User: What is the target, and where does the binder sit?

Reply: It is a bacterial STAS/SEC14 domain-containing protein, possibly just one domain of it. The site is a largely hydrophobic patch of helices and adjoining loops, edged by lysines. Nothing here has been made or tested, so structures and outcomes alike are computed.

User: The target sequence is MTIIFKEIEIVEEGKLIHLTIAGKLEKEDYDIFAPKIDQQIKQYGKINLLVELIDFHGWTAGAAWEDTKLGVRHFNDIERLAIVGDKTWEKGMAYFSKAFTLAKVRYFDISERDEAEAWIREAQ

The starting 87-residue minibinder is SNDDDEAAARRAALRRALETVAEFIEYMRRAARRAAAGEEADEDGGFGDIDFGFMGFDPRDDDLYEFIREGEEYVREQRRRLAAAEQ

Modelled complex:
């Protein structure tokens, strides 16, 4: 029997939001972090988003839809989006994100976390 | 004016994003219909490179049909609002 650990952590630093997500993204998870993104965009106009995926197991269909709506709602409100995770998800995550936002999107391996932070902070 | 140009550019970009969403929903609808019919995946009929497997959901999931219905309504509503803003 496999126990899946679920954790969502949000750190706000001015116009930077750093999301750390472990496990599988579900529709209800967007009730936690989407309002924070909406609020930061309202306050700063344009934000940067660093999404760190730890032991990531993908999305439910509901989560994917919530992510799509969030992306379209804020299609021009994110300057840089850095996604950190293992290589399994790189192509799908980068492609899907670019389809629904004007942000500059880059995917970084877990070993490149420092590079991701440096790249995201260049836009701060 | 520059403000009018920027607003037009933003609307054009949003329109393109909505086209991509509509294509994604149509692809999901076709995949769900094939799965429900017991058919194999369409070798040539995909939405570009997107493979549902990379997203971690099952196209035969009951939530997927509700997702598709809500997505189609969302796209129609957003297009209607966008068209009204261009009047």
């Amino acid at each position: 029997m496999t126990i899946i650990f679920k954790e969502i952590e949000i750190v706000e630093e001015g116009k930077l939001i750093h999301l750390t997500i472990a496990g599988k993204l579900e529709k209800e998870d967007y009730d936690i972090f989407a309002p924070k993104i909406d609020q930061q965009i309202k306050q700063y106009g344009k934000i940067n988003l660093l999404v760190e995926l730890i032991d990531f197991h993908g999305w439910t269909a509901g989560a994917a839809w919530e992510d799509t709506k969030l992306g379209v709602r804020h299609f021009n409100d994110i300057e840089r989006l850095a996604i950190v995770g293992d290589k399994t998800w790189e192509k799908g995550m980068a492609y899907f994100s670019k389809a629904f936002t004007l942000a500059k999107v880059r995917y970084f391996d877990i070993s490149e976390r420092d590079e991701a932070e440096a790249w995201i902070r260049e836009a701060q | 004016s520059n403000d009018d140009d920027e607003a037009a550019a933003r609307r054009a970009a949003l329109r393109r994003a909505l086209e991509t969403v509509a294509e994604f929903i149509e692809y999901m609808r076709r995949a769900a219909r094939r799965a429900a019919a017991g058919e194999e995946a369409d070798e040539d009929g995909g939405f570009g490179d997107i493979d549902f497997g990379f997203m971690g959901f099952d196209p035969r999931d009951d939530d997927l049909y509700e997702f598709i219905r809500e997505g189609e309504e969302y796209v129609r509503e957003q297009r209607r609002r966008l068209a009204a803003a261009e009047q």

Predict the consequence of Phe54Asp + Phe57Leu + Glu70Asp + Tyr74Leu for target engagement.

Reply: Probably far weaker engagement, with no reliable pose. Originally, binder Phe54 meets target Phe96, binder Phe57 meets target Ala61, and binder Tyr74 meets target Trp65. Losing these rings together may cost too much packing. The starting design remains the baseline.

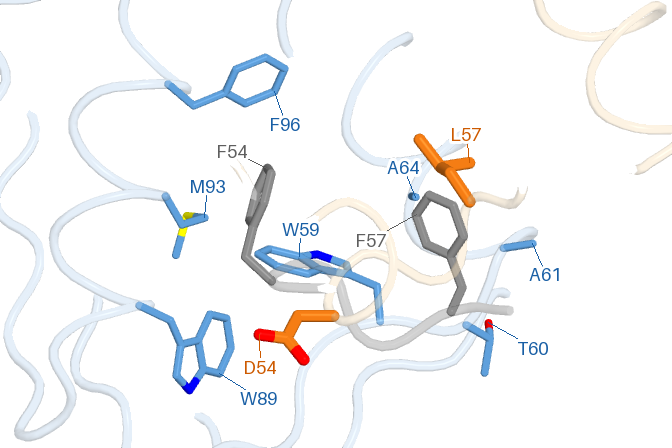
Phe54Asp and Phe57Leu near target Trp59, Ala61 and Phe96, with old side chains gray, new ones orange and target residues blue. Each close-up shows one of several predicted models, with close polar atoms joined by dashes; the text follows the consensus of the predictions, so the two can differ.

User: Is Gly71Ala better, worse or the same as the baseline?

Reply: Predicted to be about the same, so it is not kept. The added methyl in the binder's second helix turns a glancing contact with target Trp65 into packing, apparently for little gain.

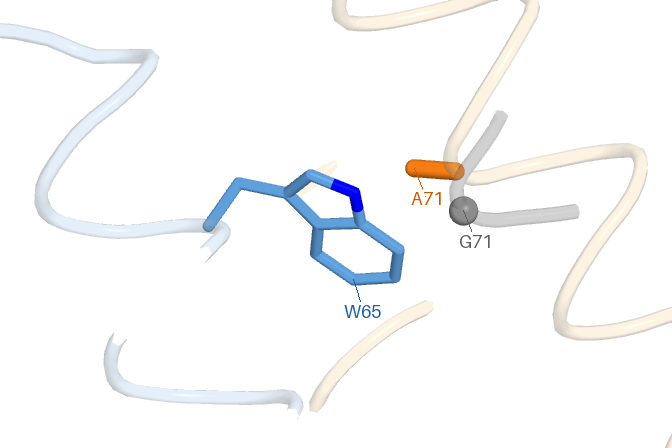
Gly71Ala beside target Trp65.

User: Would Ala13Trp + Phe24Tyr + Leu64Met + Phe67Trp be a stronger or weaker candidate?

Reply: Neither; it seems equivalent, and the baseline stays. Binder Trp13 adds contacts with target Phe100 and Thr101, while binder position 24 trades target Phe96 for Ala64. Gains and losses may cancel.

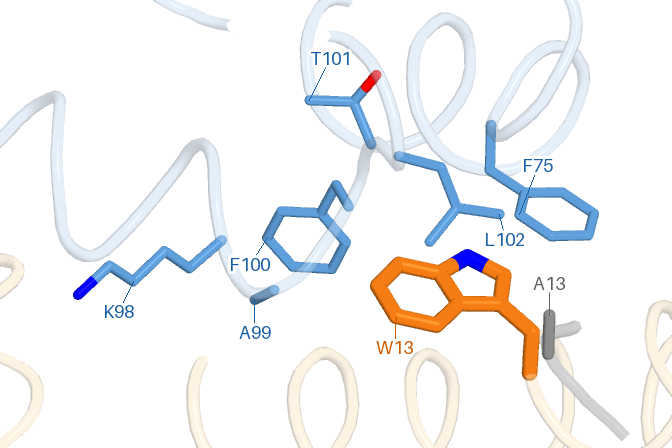
Ala13Trp near target Phe75, Phe100 and Leu102.

User: How would binding shift with Gly56Arg + Phe57Trp + Leu64Trp + Phe67Tyr?

Reply: It would probably hardly shift, so these are dropped. Binder Tyr67 gains target Lys27 and Gly62, but the binder's loop loses backbone hydrogen bonds to target Lys24 and Trp59, perhaps offsetting that.

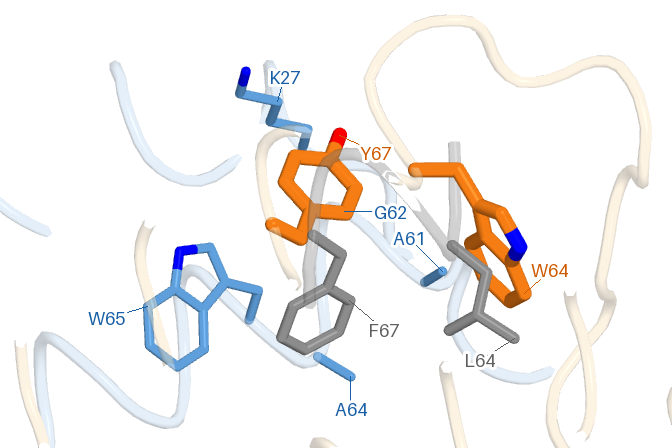
Phe67Tyr and Leu64Trp near target Lys27, Ala61 and Trp65.

User: Rank Phe67Leu against the baseline.

Reply: The variant is predicted to bind more strongly and becomes the baseline. In the binder's second helix, position 67 shifts from target Ala61 and Trp65 to Ala61 and Gly62. Leucine may fit more closely against these small residues. Binder Asp61 also gains a salt bridge with target Lys24.

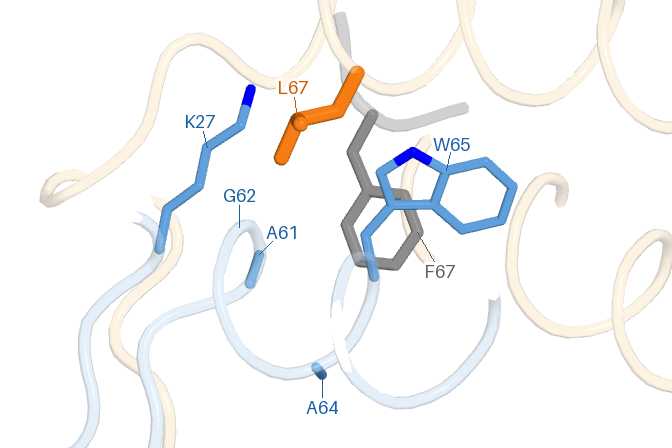
Phe67Leu near target Ala61, Gly62 and Trp65.

User: What does Leu64Gln do to engagement?

Reply: It probably weakens it, so leucine stays. Binder Leu64 only grazes target Ala61, and glutamine makes no lasting contact. The salt bridge from binder Glu70 to target Lys69 also disappears, suggesting that a nonpolar side chain here supports its neighbors.

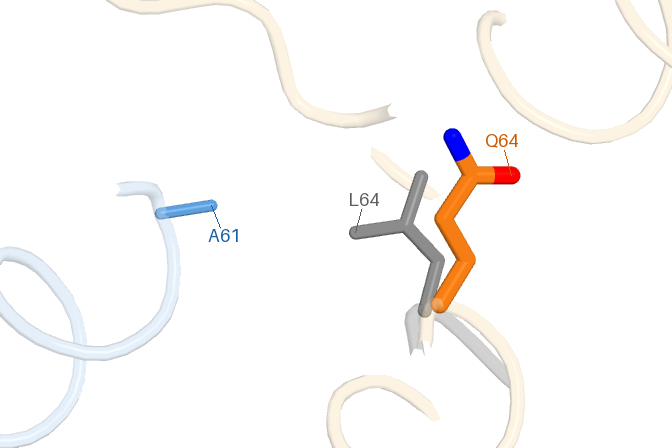
Leu64Gln beside target Ala61.

User: Is Leu67Ser better, worse or the same?

Reply: Worse in the prediction, and not kept. Serine touches target Trp65 but gives up Ala61 and Gly62, and binder Asp62 loses its hydrogen bond to the target Gly62 backbone. Serine is probably too small and polar to replace leucine's packing.

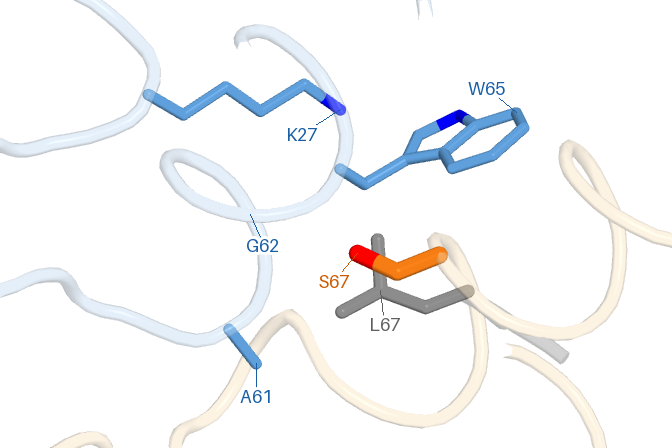
Leu67Ser near target Ala61, Gly62 and Trp65.

User: Would Leu14Val be stronger or weaker?

Reply: It seems equivalent, so the baseline holds. Leu14, in the binder's first helix, just brushes target Val72, and the shorter valine has no steady contact. There was apparently little to lose.

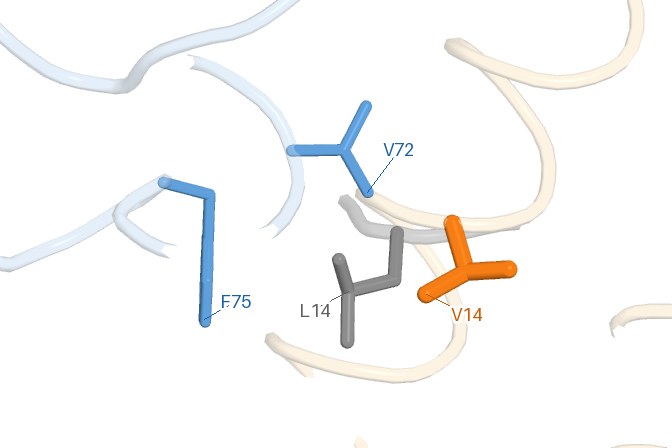
Leu14Val near target Val72 and Phe75.

User: How would binding shift with Arg10Trp + Phe24Met + Phe57Thr + Glu70Met?

Reply: It would likely weaken greatly, with no dependable pose, so these are discarded. In the baseline, binder Glu70 pairs with target Lys27 and Lys69, which uncharged methionine cannot do. The binder also loses rings against target Trp65 and Ala61, so the cause cannot be singled out.

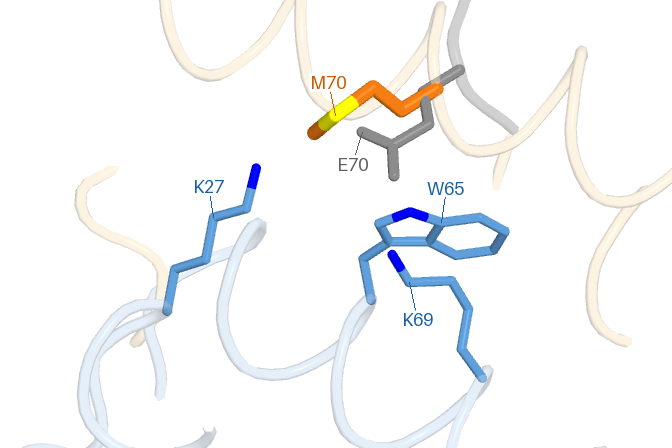
Glu70Met, laid onto the earlier design's pose, near target Lys27, Trp65 and Lys69.

User: How does Arg10Lys rank against the baseline?

Reply: They look equivalent in the prediction, and arginine stays. This position in the binder's first helix keeps its charge and trades target Phe75 for Asn76, seemingly an even exchange.

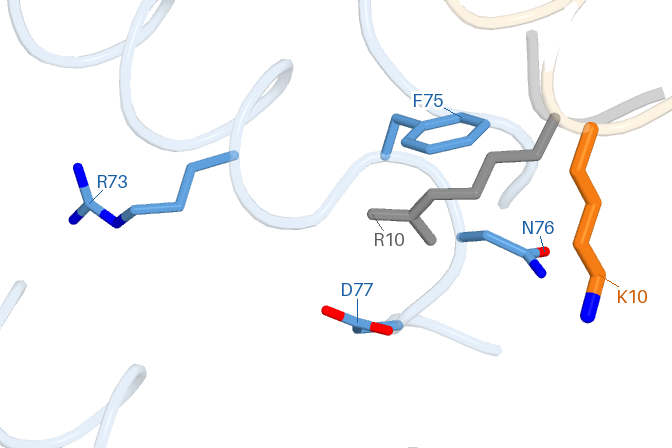
Arg10Lys near target Phe75 and Asn76.

User: Predict the consequence of Ala17Ile + Phe54Asp + Met55Phe + Phe57Leu.

Reply: Probably stronger engagement, and all of these enter the baseline. Binder Ile17 packs against target Phe75 and Phe100, which alanine hardly reached. In the binder's loop, Asp54 forms a salt bridge with target Lys91, while Phe55 covers target Trp59, Gly92 and Phe96, perhaps replacing the ring lost next door. Binder Leu57 retains target Ala61.

No mutation earns the credit alone. Phe54Asp and Phe57Leu were also in the first candidate, so their effect appears to depend on context.

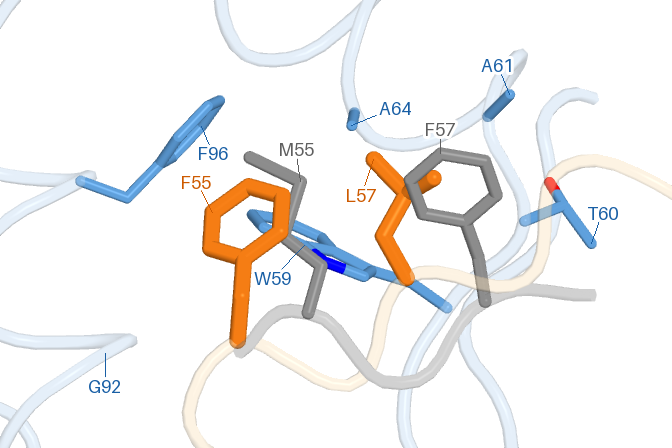
Met55Phe and Phe57Leu near target Trp59, Ala61 and Phe96.

User: Is Leu14Phe + Ile17Glu + Met28Glu + Ile50Leu better, worse or the same?

Reply: Predicted to be far worse, with no settled pose, and not kept. Glutamate replaces binder Ile17 against target Phe75 and Phe100. Burying a charge there is a plausible cause, though the other mutations may contribute.

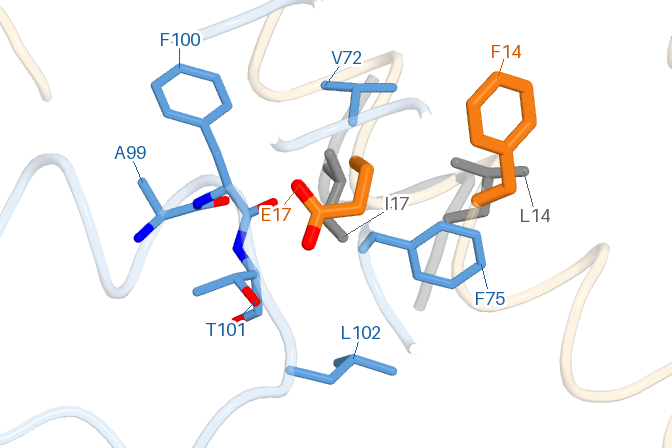
Ile17Glu and Leu14Phe near target Val72, Phe75 and Phe100.

User: Would Asp54Lys + Asp61Tyr + Leu67Met + Gly71Phe be stronger or weaker?

Reply: Much weaker, it seems; the pose becomes uncertain and the baseline stays. The binder loses the aspartates paired with target Lys91 and Lys24, and its Lys54 could repel the former. Binder Phe71 might also crowd target Trp65.

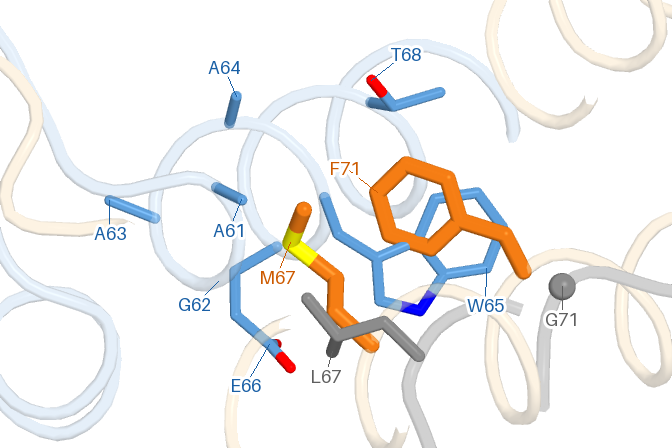
Leu67Met and Gly71Phe, laid onto the earlier design's pose, near target Ala61, Gly62 and Trp65.

User: How would binding shift with Asp61Leu?

Reply: It would probably stay about level, so aspartate remains. This binder loop position loses its salt bridge to target Lys24 and its contact with target Thr60. That pairing seems dispensable, perhaps because water competes for it.

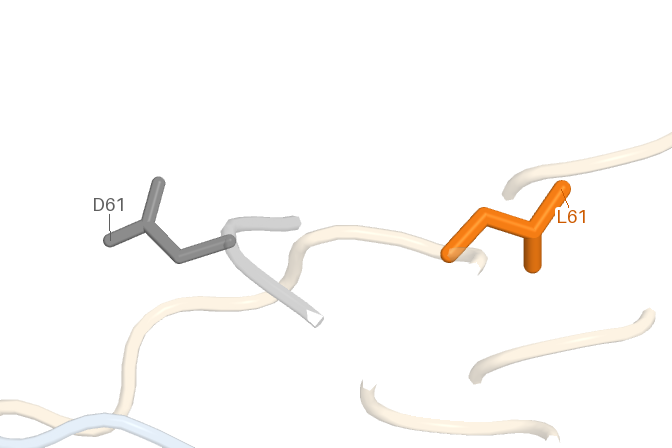
Asp61Leu, with the old binder laid onto the new pose and no target residue close enough to draw.

User: Rank Leu67Phe against the baseline.

Reply: The baseline is predicted to bind far more strongly and is retained. Phenylalanine keeps target Ala61 but loses Gly62. Binder Phe55 also loses its backbone hydrogen bond to target Trp59, and binder Phe47 leaves target Phe100. The ring may disturb the wider fit, consistent with the earlier gain from leucine.

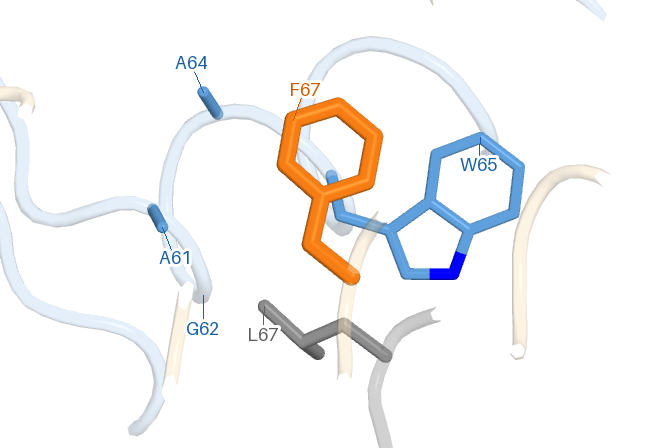
Leu67Phe near target Ala61, Gly62 and Trp65.

User: What does Ile25Leu + Met28Ala + Asp61Ala + Tyr74Leu do to engagement?

Reply: It probably weakens it sharply, leaving no convincing pose, so the baseline stands. Binder Ile25 and Tyr74 both lie against target Trp65 beforehand. Tyr74Leu also appeared in the first candidate, which makes it a suspect, but it is never tried alone.

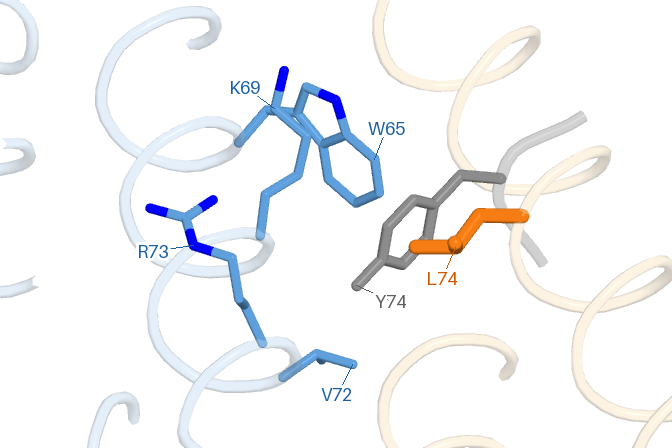
Tyr74Leu near target Trp65, Lys69 and Val72.

User: Is Thr20Asn better, worse or the same?

Reply: Predicted to be better, and it is kept. In the binder's first helix, asparagine retains threonine's contact with target Phe100 and adds packing and a hydrogen bond at target Ala99. Its amide probably suits the backbone available there.

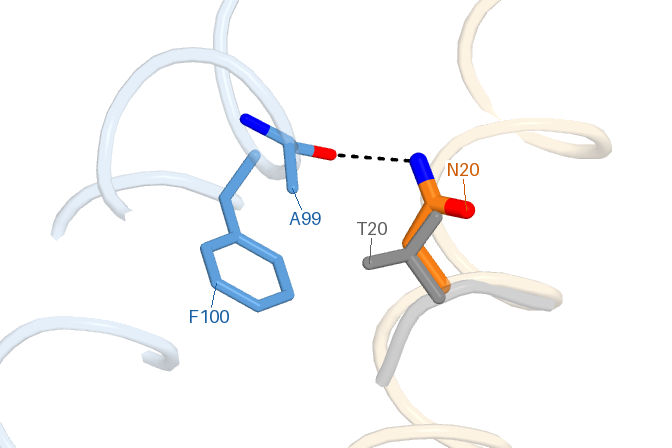
Thr20Asn beside target Ala99 and Phe100.

User: Which design is best overall?

Reply: The one carrying Ala17Ile + Thr20Asn + Phe54Asp + Met55Phe + Phe57Leu + Phe67Leu. It has a confidently modelled interface and is predicted to bind far better than the start.

Its sequence is SNDDDEAAARRAALRRILENVAEFIEYMRRAARRAAAGEEADEDGGFGDIDFGDFGLDPRDDDLYELIREGEEYVREQRRRLAAAEQ

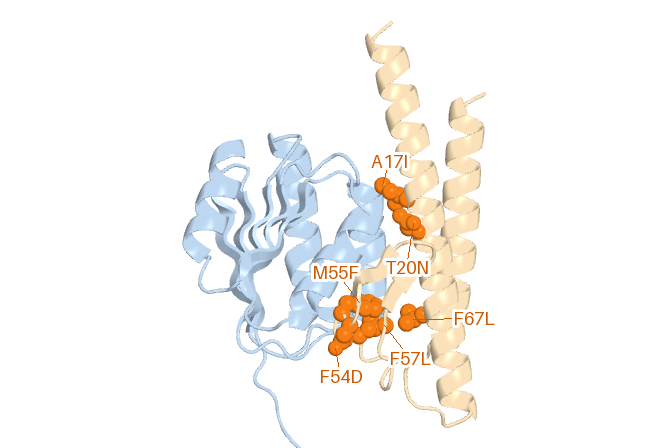
The final complex, with the target pale blue, the binder pale orange and side chains that differ from the start as orange spheres.

User: What does this target want from a binder?

Reply: The predictions favor hydrophobic cover for its aromatic residues: binder Ile17 against target Phe75 and Phe100, binder Phe55 against target Trp59 and Phe96, and binder Val21, Phe24 and Tyr74 around target Trp65. Those choices are not tested individually.

The clearest preferences are binder Leu67 against target Ala61 and Gly62, binder Asn20 at the target Ala99 backbone, and a nonpolar residue at binder position 64. Binder Asp58 and Glu70 pair with target Lys24 and Lys69, although the Asp61Leu result suggests that not every salt bridge matters.

The predictions argue against serine or phenylalanine at binder position 67 and glutamine at 64. More tentatively, they discourage a charge at binder position 17 and the loss of the ring at 74.